A nanobody for a DksA C4-type domain-containing protein, candidate by candidate

The most distinctive feature of this site is a leucine on a target helix, exposed to the binder and set among charged residues. The target is a DksA C4-type domain-containing protein from Bacillaceae, and the binder is a nanobody, a single antibody domain that makes contact mainly through three loops, CDR1 to CDR3. All structures and outcomes described here are computed predictions; none was measured in an experiment.

Target sequence: MYESIRHELLVMRDELKQSLYRNTASTNPQVRQYIQDDLDDVERALLKLEIGVFGVDESTGAQIPYHKLSALPTARTEEEIMYH

Starting nanobody: QVQLQESGGGLVQAGGSLRLSCAASGSLSGIRYMGWYRQAPGKEREQVAGILRDGAAFYADSVKGRFTISRDNDTVYLQMNSLKPEDTAVYYCAAIEIDSSTIRIVPTYWGQGTQVTVSS

A model of the two together, with the target as the first chain:
């Protein structure tokens, strides 16, 4: 069901890891922190796929519809998607 | 390497309560998830509850409202209230590591299990 989303998240993870590597000597630590925060979000979503809770709204416990998850796979709540 | 040791299982009457503990030790920096699973005779192992590093918790529908997962440092607890005979199983603690050197989420570590028996 979530195979396309999983593939997208893995690509995002690889890109973010490469970006973090390129910015290890950056003079702007905020840029490195933004990249790390995004990587953490992607890895959280991949972990949720692994443990079978992907798409569960973390505030309500309800299942988020697939089309919303495909638009923002790293979302923790349905409300988060509504602001994008 | 991660070691998980469960405790707190036992025999309890229906309607009773038990609290399971899972102590983790070893190289824990990569552990992003800890959870409780159970396996009754002749059935597949199923997730009961899980907790992420930041405290986000998830529950199987069959235990929502009765079981609570929590974490204190490297120990994860499962408070089991209003126990039913259907909750009888071996309960296992599990942990999932994200290895920063790979592109996959691996491995799952398992404890030895603790028996929970709920008599009617």

Residues are numbered sequentially along each chain as shown, so the nanobody numbers do not follow a standard antibody scheme.

The central leucine is target L47. Near it on the helices lie L46 and I51, which are greasy, and E43, R44, K48 and E50, which are charged. Loops add V53, V56, E58, G61 and R76. In the starting model, binder Y33 (CDR1) packed against L47 and I51, L52 (CDR2) against R44 and L47, and I96 and I105 (both CDR3) against L47, with I105 also reaching L46. Binder F58 (CDR2) covered K48, V53, V56 and E58. Charge pairs framed this greasy middle: binder R32 with target E43, and binder D54 with target R44 and R76. The backbone of CDR3 added hydrogen bonds, from S100 to K17 and from T102 and I103 to R13. This starting design was the first baseline.

Candidate 1 carried one mutation, R to K at position 32 in CDR1. Its computed binding was about level with the baseline, which stayed in place. R32 had formed a salt bridge with target E43. K32 kept the positive charge but lost that bridge, and made only slight contact with L47. Since losing the bridge cost little, the pairing with E43 was probably not a main support of the predicted interface.

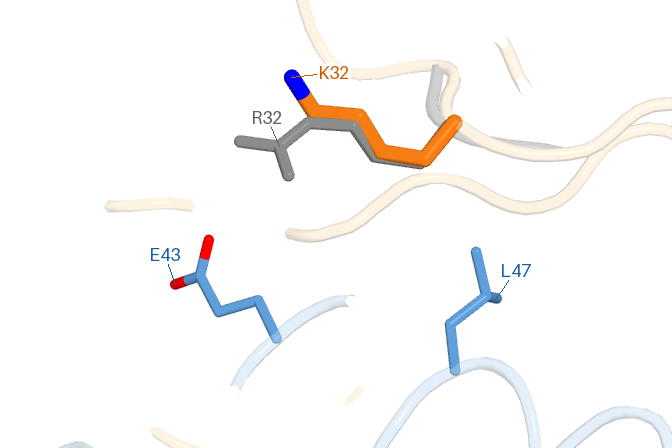
R to K at position 32, with the old side chain in gray, the new one in orange, and target residues E43 and L47 in blue. Dashes in these pictures mark polar contacts in a single prediction; the discussion ignores those that don't recur across predictions.

Candidate 2 changed L to Q at position 52 in CDR2. It ranked far worse, and the mutation was dropped. L52 had packed against target R44 and L47. With Q52 the model could not settle on a reliable placement, so no new contacts can be read. A likely reason is polarity: an amide is a poor substitute for a greasy side chain against L47.

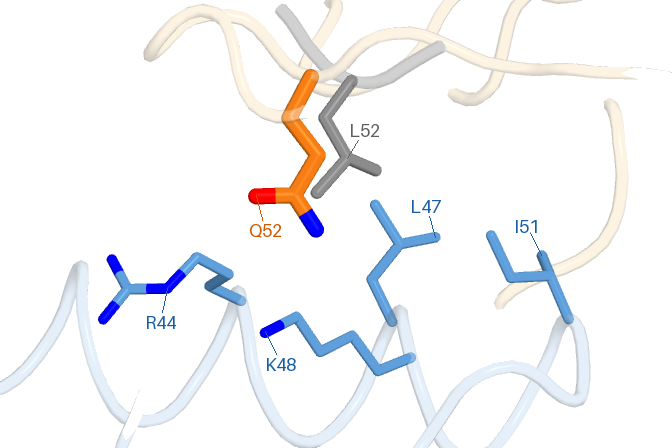
L to Q at position 52, with target residues R44, L47, K48 and I51.

Candidate 3 combined R to Y at position 32 in CDR1 with D to Q at position 54 in CDR2. Predicted affinity was far lower, and the baseline was kept. R32 had paired with target E43, and D54 with R44 and R76. The new binding pose was too uncertain to interpret. Neither Y nor Q carries a charge, so both salt bridges would be expected to go, but the pair does not show which mutation did the harm.

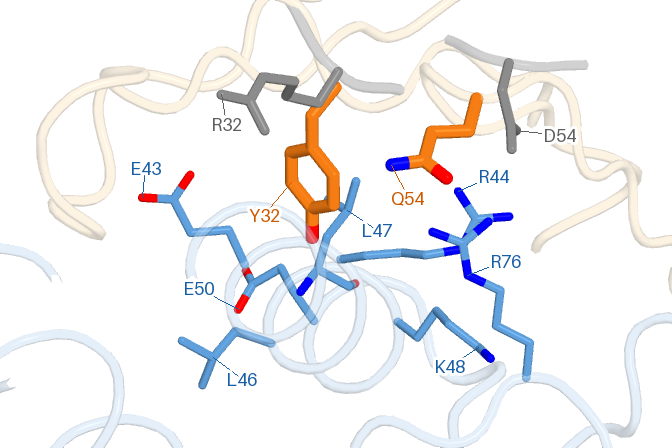
R to Y at position 32 and D to Q at position 54, laid onto the earlier design's pose, with target residues E43, R44, L46, L47, K48, E50 and R76.

Candidate 4 made a small change, A to S at position 56 in CDR2. Computed binding went down by a large margin, so A56 remained. A56 had only brushed target R44 and E58. S56 gained a hydrogen bond with R44, while neighboring F58 lost its packing on V56. That loss points in the right direction, but the contacts do not fully explain so large a drop.

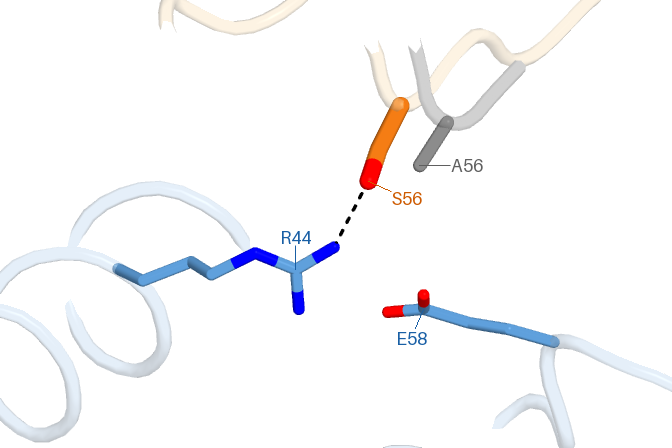
A to S at position 56, with target residues R44 and E58.

Candidate 5 paired S to E at position 100 with I to H at position 105, both in CDR3. It ranked about the same, and neither mutation was carried forward. The backbone hydrogen bond at position 100 moved from target K17 to R13. I105 had packed on L46 and L47, whereas H105 held no lasting contact. Elsewhere in the loop, I96 left L47, but I98 took up packing there and I103 packed on R13. These exchanges may have roughly balanced.

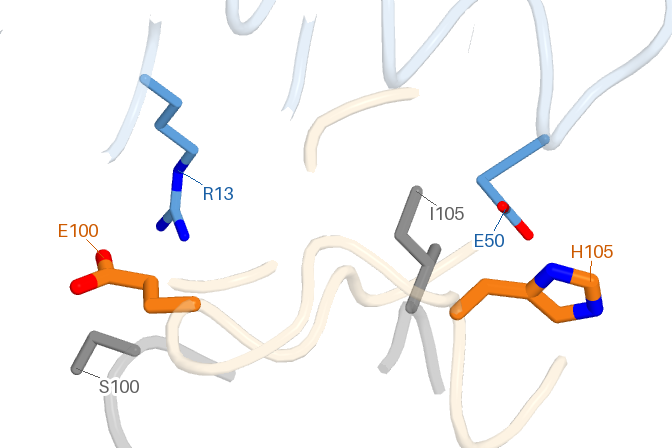
S to E at position 100 and I to H at position 105, with the old binder laid onto the new pose and target residues R13 and E50.

Candidate 6 combined Y to R at position 33 in CDR1 with L to D at position 52 in CDR2. It ranked far worse, leaving the baseline unchanged. Y33 had packed on target L47 and I51, and L52 on R44 and L47. No dependable arrangement emerged for the new pair. Both mutations put charge where the binder had covered L47, which is a plausible cause, although their separate shares are unknown.

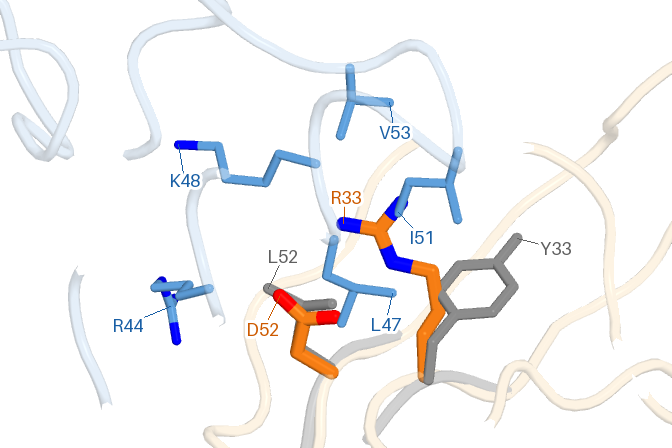
Y to R at position 33 and L to D at position 52, laid onto the earlier design's pose, with target residues R44, L47, K48, I51 and V53.

Candidate 7 tested S to T at position 100 in CDR3. Predicted affinity barely moved, and S100 stayed in the baseline. The residue's backbone hydrogen bond to target K17 survived, as might be expected when the side chain is not what makes the contact. Binder K64, in the framework, gained a side-chain hydrogen bond to the backbone of G61, while I96 lost L47 and I98 lost E43.

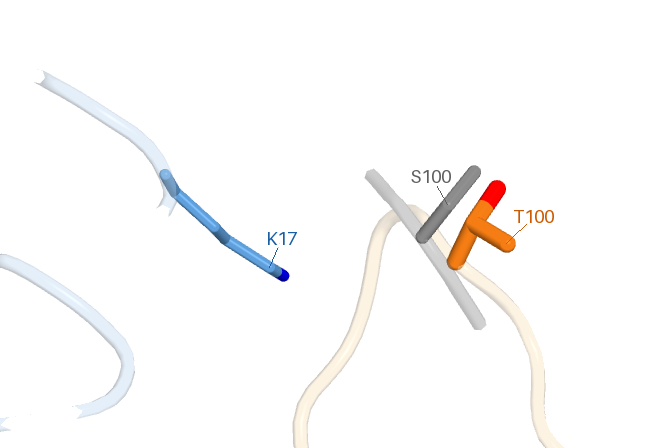
S to T at position 100, with target residue K17.

Candidate 8 joined R to E at position 32 in CDR1 with F to Y at position 58 in CDR2. Computed binding was again about level, and the baseline did not change. E32 could not pair with target E43, since both are negative, and instead rested on L47. Y58 kept packing on V53 and V56 but gave up K48 and E58. L52 lost L47, S100 lost its backbone bond to K17, and D54 came close to E58, a pair of like charges. Y58's retained aromatic ring may have helped offset these losses.

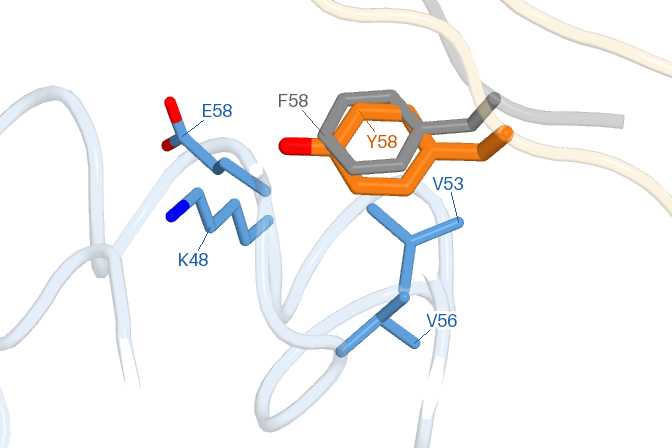
F to Y at position 58, with target residues K48, V53, V56 and E58.

Candidate 9 returned to position 52 in CDR2, this time with L to S. It ranked far worse and was set aside. The packing of L52 on target R44 and L47 had no readable replacement, because the predicted pose was not trustworthy. Serine is both smaller and more polar than leucine, so it probably leaves L47 poorly covered.

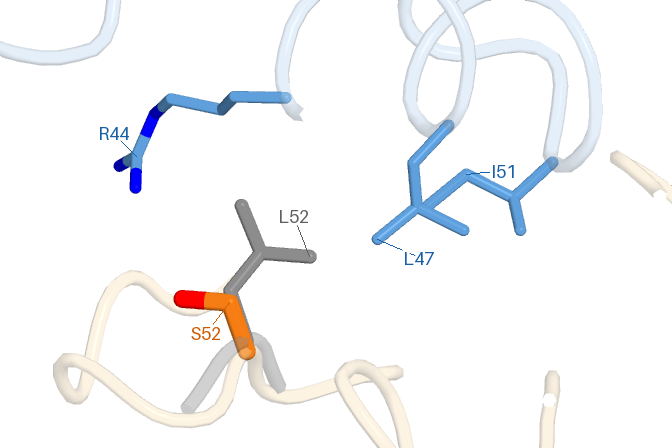
L to S at position 52, laid onto the earlier design's pose, with target residues R44, L47 and I51.

Candidate 10 combined F to P at position 58 in CDR2 with I to S at position 103 in CDR3. Predicted affinity fell sharply, and both original residues were retained. F58 had covered target K48, V53, V56 and E58, while I103 had made a backbone hydrogen bond to R13. The model gave no clear position for either replacement. Proline lacks the broad aromatic ring of F58, a likely handicap, but the two mutations were not separated.

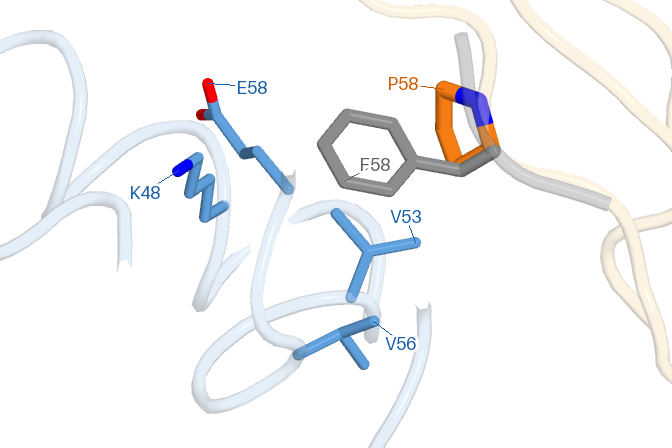
F to P at position 58, with target residues K48, V53, V56 and E58.

Candidate 11 replaced Y with L at position 33 in CDR1. It ranked far worse, so Y33 stayed. Y33 had packed on target L47 and I51, and the model lost confidence in how the variant would sit. Leucine is greasy too, so hydrophobic character alone seems insufficient here; the missing aromatic ring is a reasonable suspect.

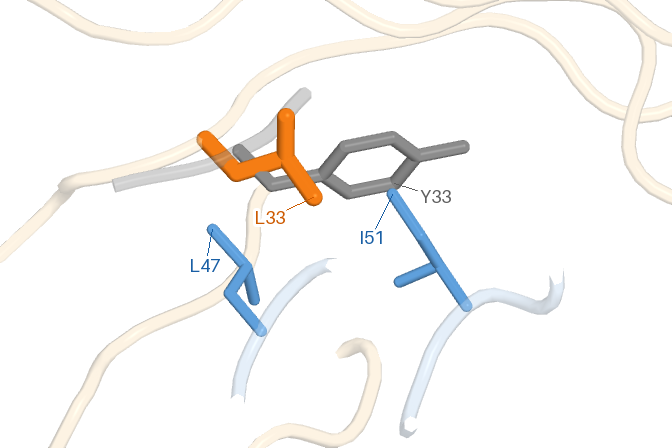
Y to L at position 33, with target residues L47 and I51.

Candidate 12 paired Y to M at position 33 in CDR1 with S to Y at position 101 in CDR3. Computed binding dropped by a wide margin, and the baseline stood. Y33 had packed on target L47 and I51, while S101 had only grazed K17. Neither new residue could be placed reliably. Methionine, like leucine, offers no aromatic ring, which fits the drop, but the mutation at 101 may have contributed.

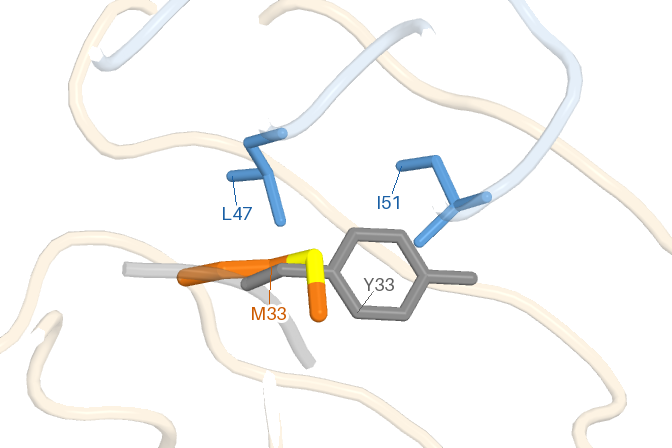
Y to M at position 33, with target residues L47 and I51.

Candidate 13 changed T to D at position 102 in CDR3. It ranked better and became the new baseline, carrying D102 forward. The backbone hydrogen bond from T102 to target R13 disappeared, and D102 itself made no lasting contact. Around it, K64 gained a hydrogen bond to the backbone of G61, I96 packed on I51, and I98 packed on L47. In exchange, R32 lost its salt bridge with E43, and Y33 and L52 both lost L47. The contacts do not plainly explain the gain; any benefit of D102 appears to be indirect.

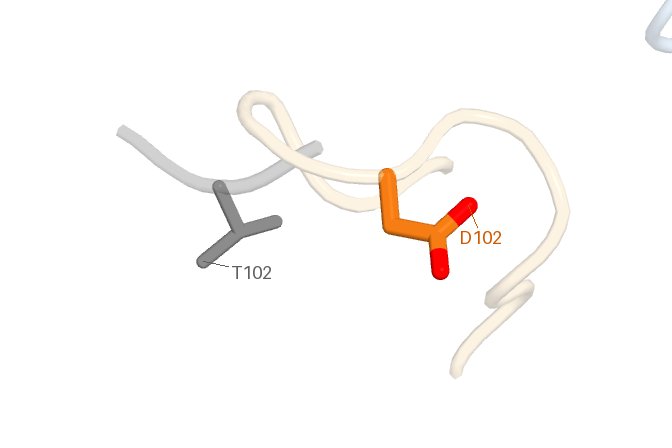
T to D at position 102, with the old binder laid onto the new pose and no target residue close enough to be drawn.

Candidate 14 added S to D at position 101 and P to R at position 107, both in CDR3. Predicted affinity was higher, and both mutations joined D102 in the new baseline. S101 had made no steady contact; D101 formed a backbone hydrogen bond to target R13. R107 touched nothing lasting, as P107 had before it. Nearby, L52 regained L47, I103 packed on L47, and R104 formed a salt bridge with E50, while V106 lost its packing on E50. The new pairing of opposite charges may have helped, but the credit cannot be divided between the two mutations.

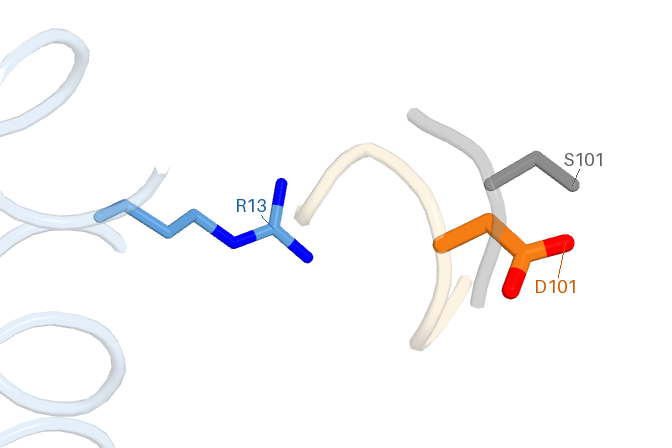
S to D at position 101, with target residue R13.

Candidate 15 tested D to V at position 101 in CDR3. It ranked about the same, and D101 stayed. V101 kept the backbone hydrogen bond to target R13. The negative charge therefore seems unnecessary at this position, probably because the contact comes from the backbone.

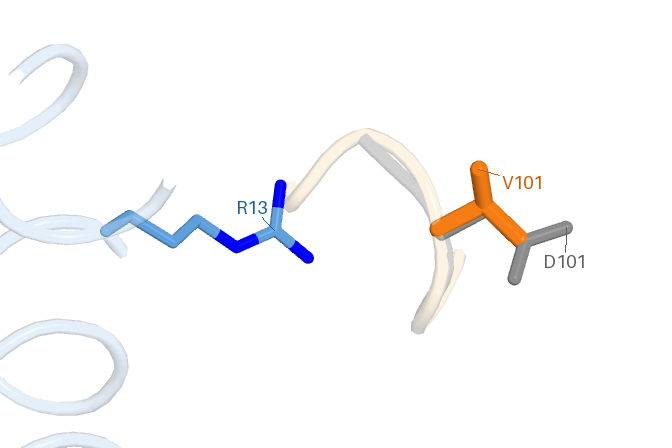
D to V at position 101, with target residue R13.

Candidate 16 changed I to Y at position 103 in CDR3. Computed binding went down, a plain loss, and I103 was kept. I103 had packed on target R13, E43, L46 and L47. Y103 held on to E43, L46 and L47 and added a hydrogen bond with E43, but gave up R13. D102 gained a backbone hydrogen bond to R6, and R104 packed on R6. More contacts did not mean a better rank; the larger, more polar tyrosine may simply fit this spot less well.

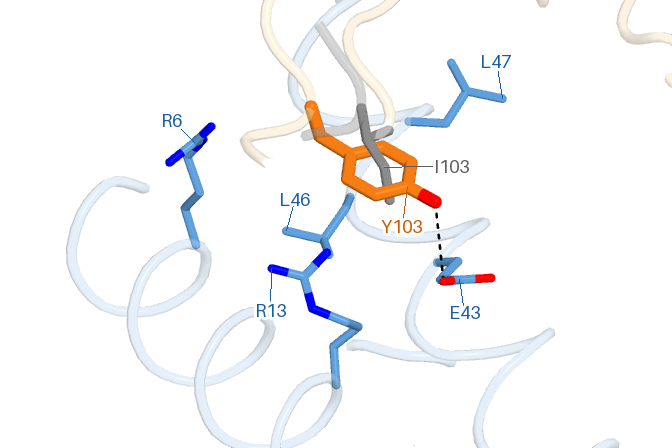
I to Y at position 103, with target residues R6, R13, E43, L46 and L47.

Candidate 17 combined F to K at position 58 in CDR2 with D to E at position 102 in CDR3. It ranked far worse, and neither mutation was adopted. F58 had packed on target V53, V56 and E58, while D102 had only skimmed R13. The predicted placement became unreliable. K58 has no ring to cover the two valines, a likely weakness, though E102 cannot be cleared of blame.

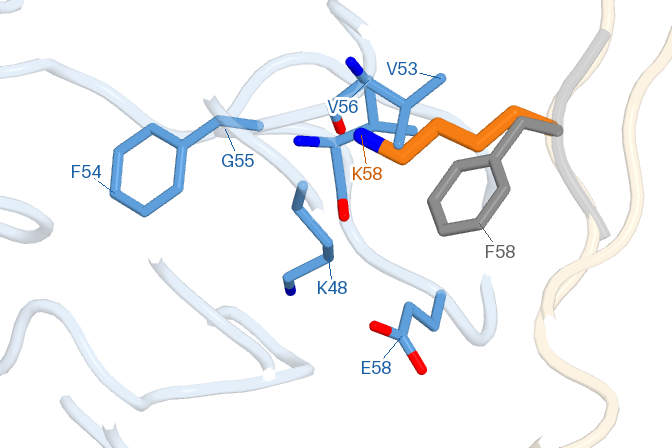
F to K at position 58, laid onto the earlier design's pose, with target residues K48, V53, F54, G55, V56 and E58.

Candidate 18 made a single mutation, I to K at position 105 in CDR3. It ranked worse, so I105 remained in the baseline. I105 had packed on target E50 and made a backbone hydrogen bond to it. K105 kept no lasting contact, despite a charge opposite to that of E50. V106 moved onto E50, but I103 lost L47. Losing greasy contact at L47 as well as the hold on E50 may account for the decline.

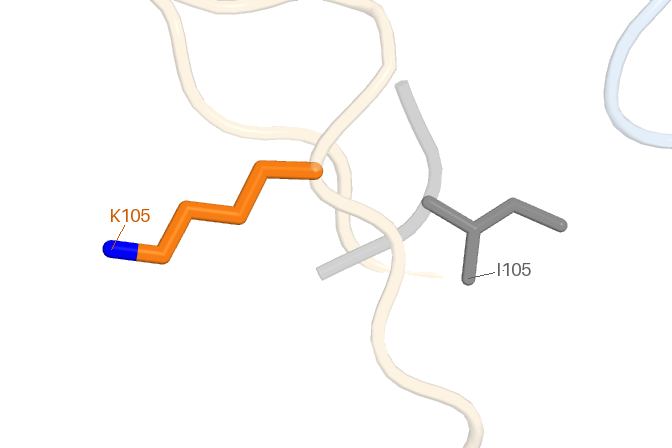
I to K at position 105, with the old binder laid onto the new pose and no target residue close enough to be drawn.

Candidate 19 paired A to L at position 56 in CDR2 with I to V at position 103 in CDR3. Predicted affinity was far lower, and the baseline held. L56 packed on target E58, where A56 had made only light contact. V103 kept L46 and gained a backbone hydrogen bond to R6, but lost R13, E43 and L47. D102 also gained a backbone bond to R6, and R104 packed on R6. Against that, F58 lost E58, I96 lost I51, and S100 lost its backbone bond to R13. The shorter valine may cover less of the site, but the effect of L56 cannot be separated from it.

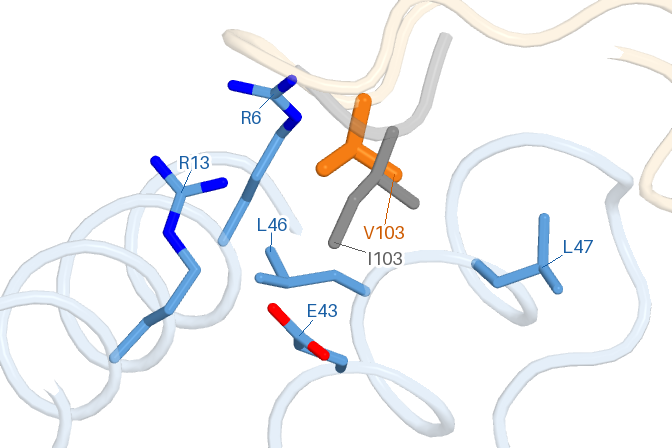
I to V at position 103, with target residues R6, R13, E43, L46 and L47.

The best design overall was therefore the baseline set by Candidate 14. It differs from the start by T to D at position 102, S to D at position 101 and P to R at position 107, and it ranked far better than the starting design.

Final nanobody: QVQLQESGGGLVQAGGSLRLSCAASGSLSGIRYMGWYRQAPGKEREQVAGILRDGAAFYADSVKGRFTISRDNDTVYLQMNSLKPEDTAVYYCAAIEIDSDDIRIVRTYWGQGTQVTVSS

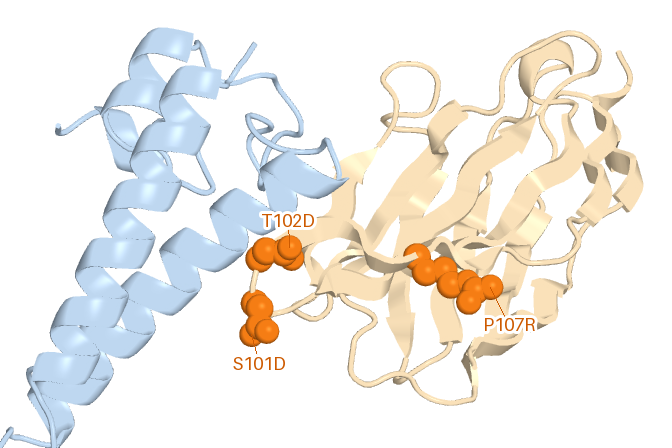
The whole final complex, with the target in pale blue, the binder in pale orange, and the side chains that differ from the start as orange spheres.

What this target wants from a binder, as far as the predictions favor, is a greasy center with well-placed charges around it. Binder position 52 should stay leucine to cover L47: Q and S each ranked far worse alone, and D did so alongside another mutation. Position 33 favors tyrosine, which packs on I51 in the final model. L failed there alone, and R and M failed in pairs, so an aromatic ring appears to matter.

Position 58 calls for an aromatic residue over V53 and V56. F and Y both served, the latter tested with a second mutation, while P and K came with large losses in pairs. Position 103 favors isoleucine against L46 and L47: Y was worse alone, and S and V were far worse in combinations. Position 56 is best left as alanine, since S alone was far worse and L was far worse in a pair.

Charge helps where it finds a partner. D54 faces R44 and R76 and is worth keeping, though its only replacement was tested alongside another. R104 pairs with E50 in the final model but was never varied. R32 is less demanding: K held level alone, and E did so with a partner mutation.

In CDR3, backbone contacts to R13 leave some freedom in the side chains. Position 100 accepted T, and accepted E in a pair; at position 101, D and V ranked alike. D102 is favored over T, for reasons the contacts leave open, and the share owed to R107 is unresolved. At position 105, isoleucine is the safer choice: K was worse, although H was tolerated in a pair on the starting design. Above all, the predictions advise against placing polar or charged side chains over L47 in place of L52, and against trading away the rings at positions 33 and 58.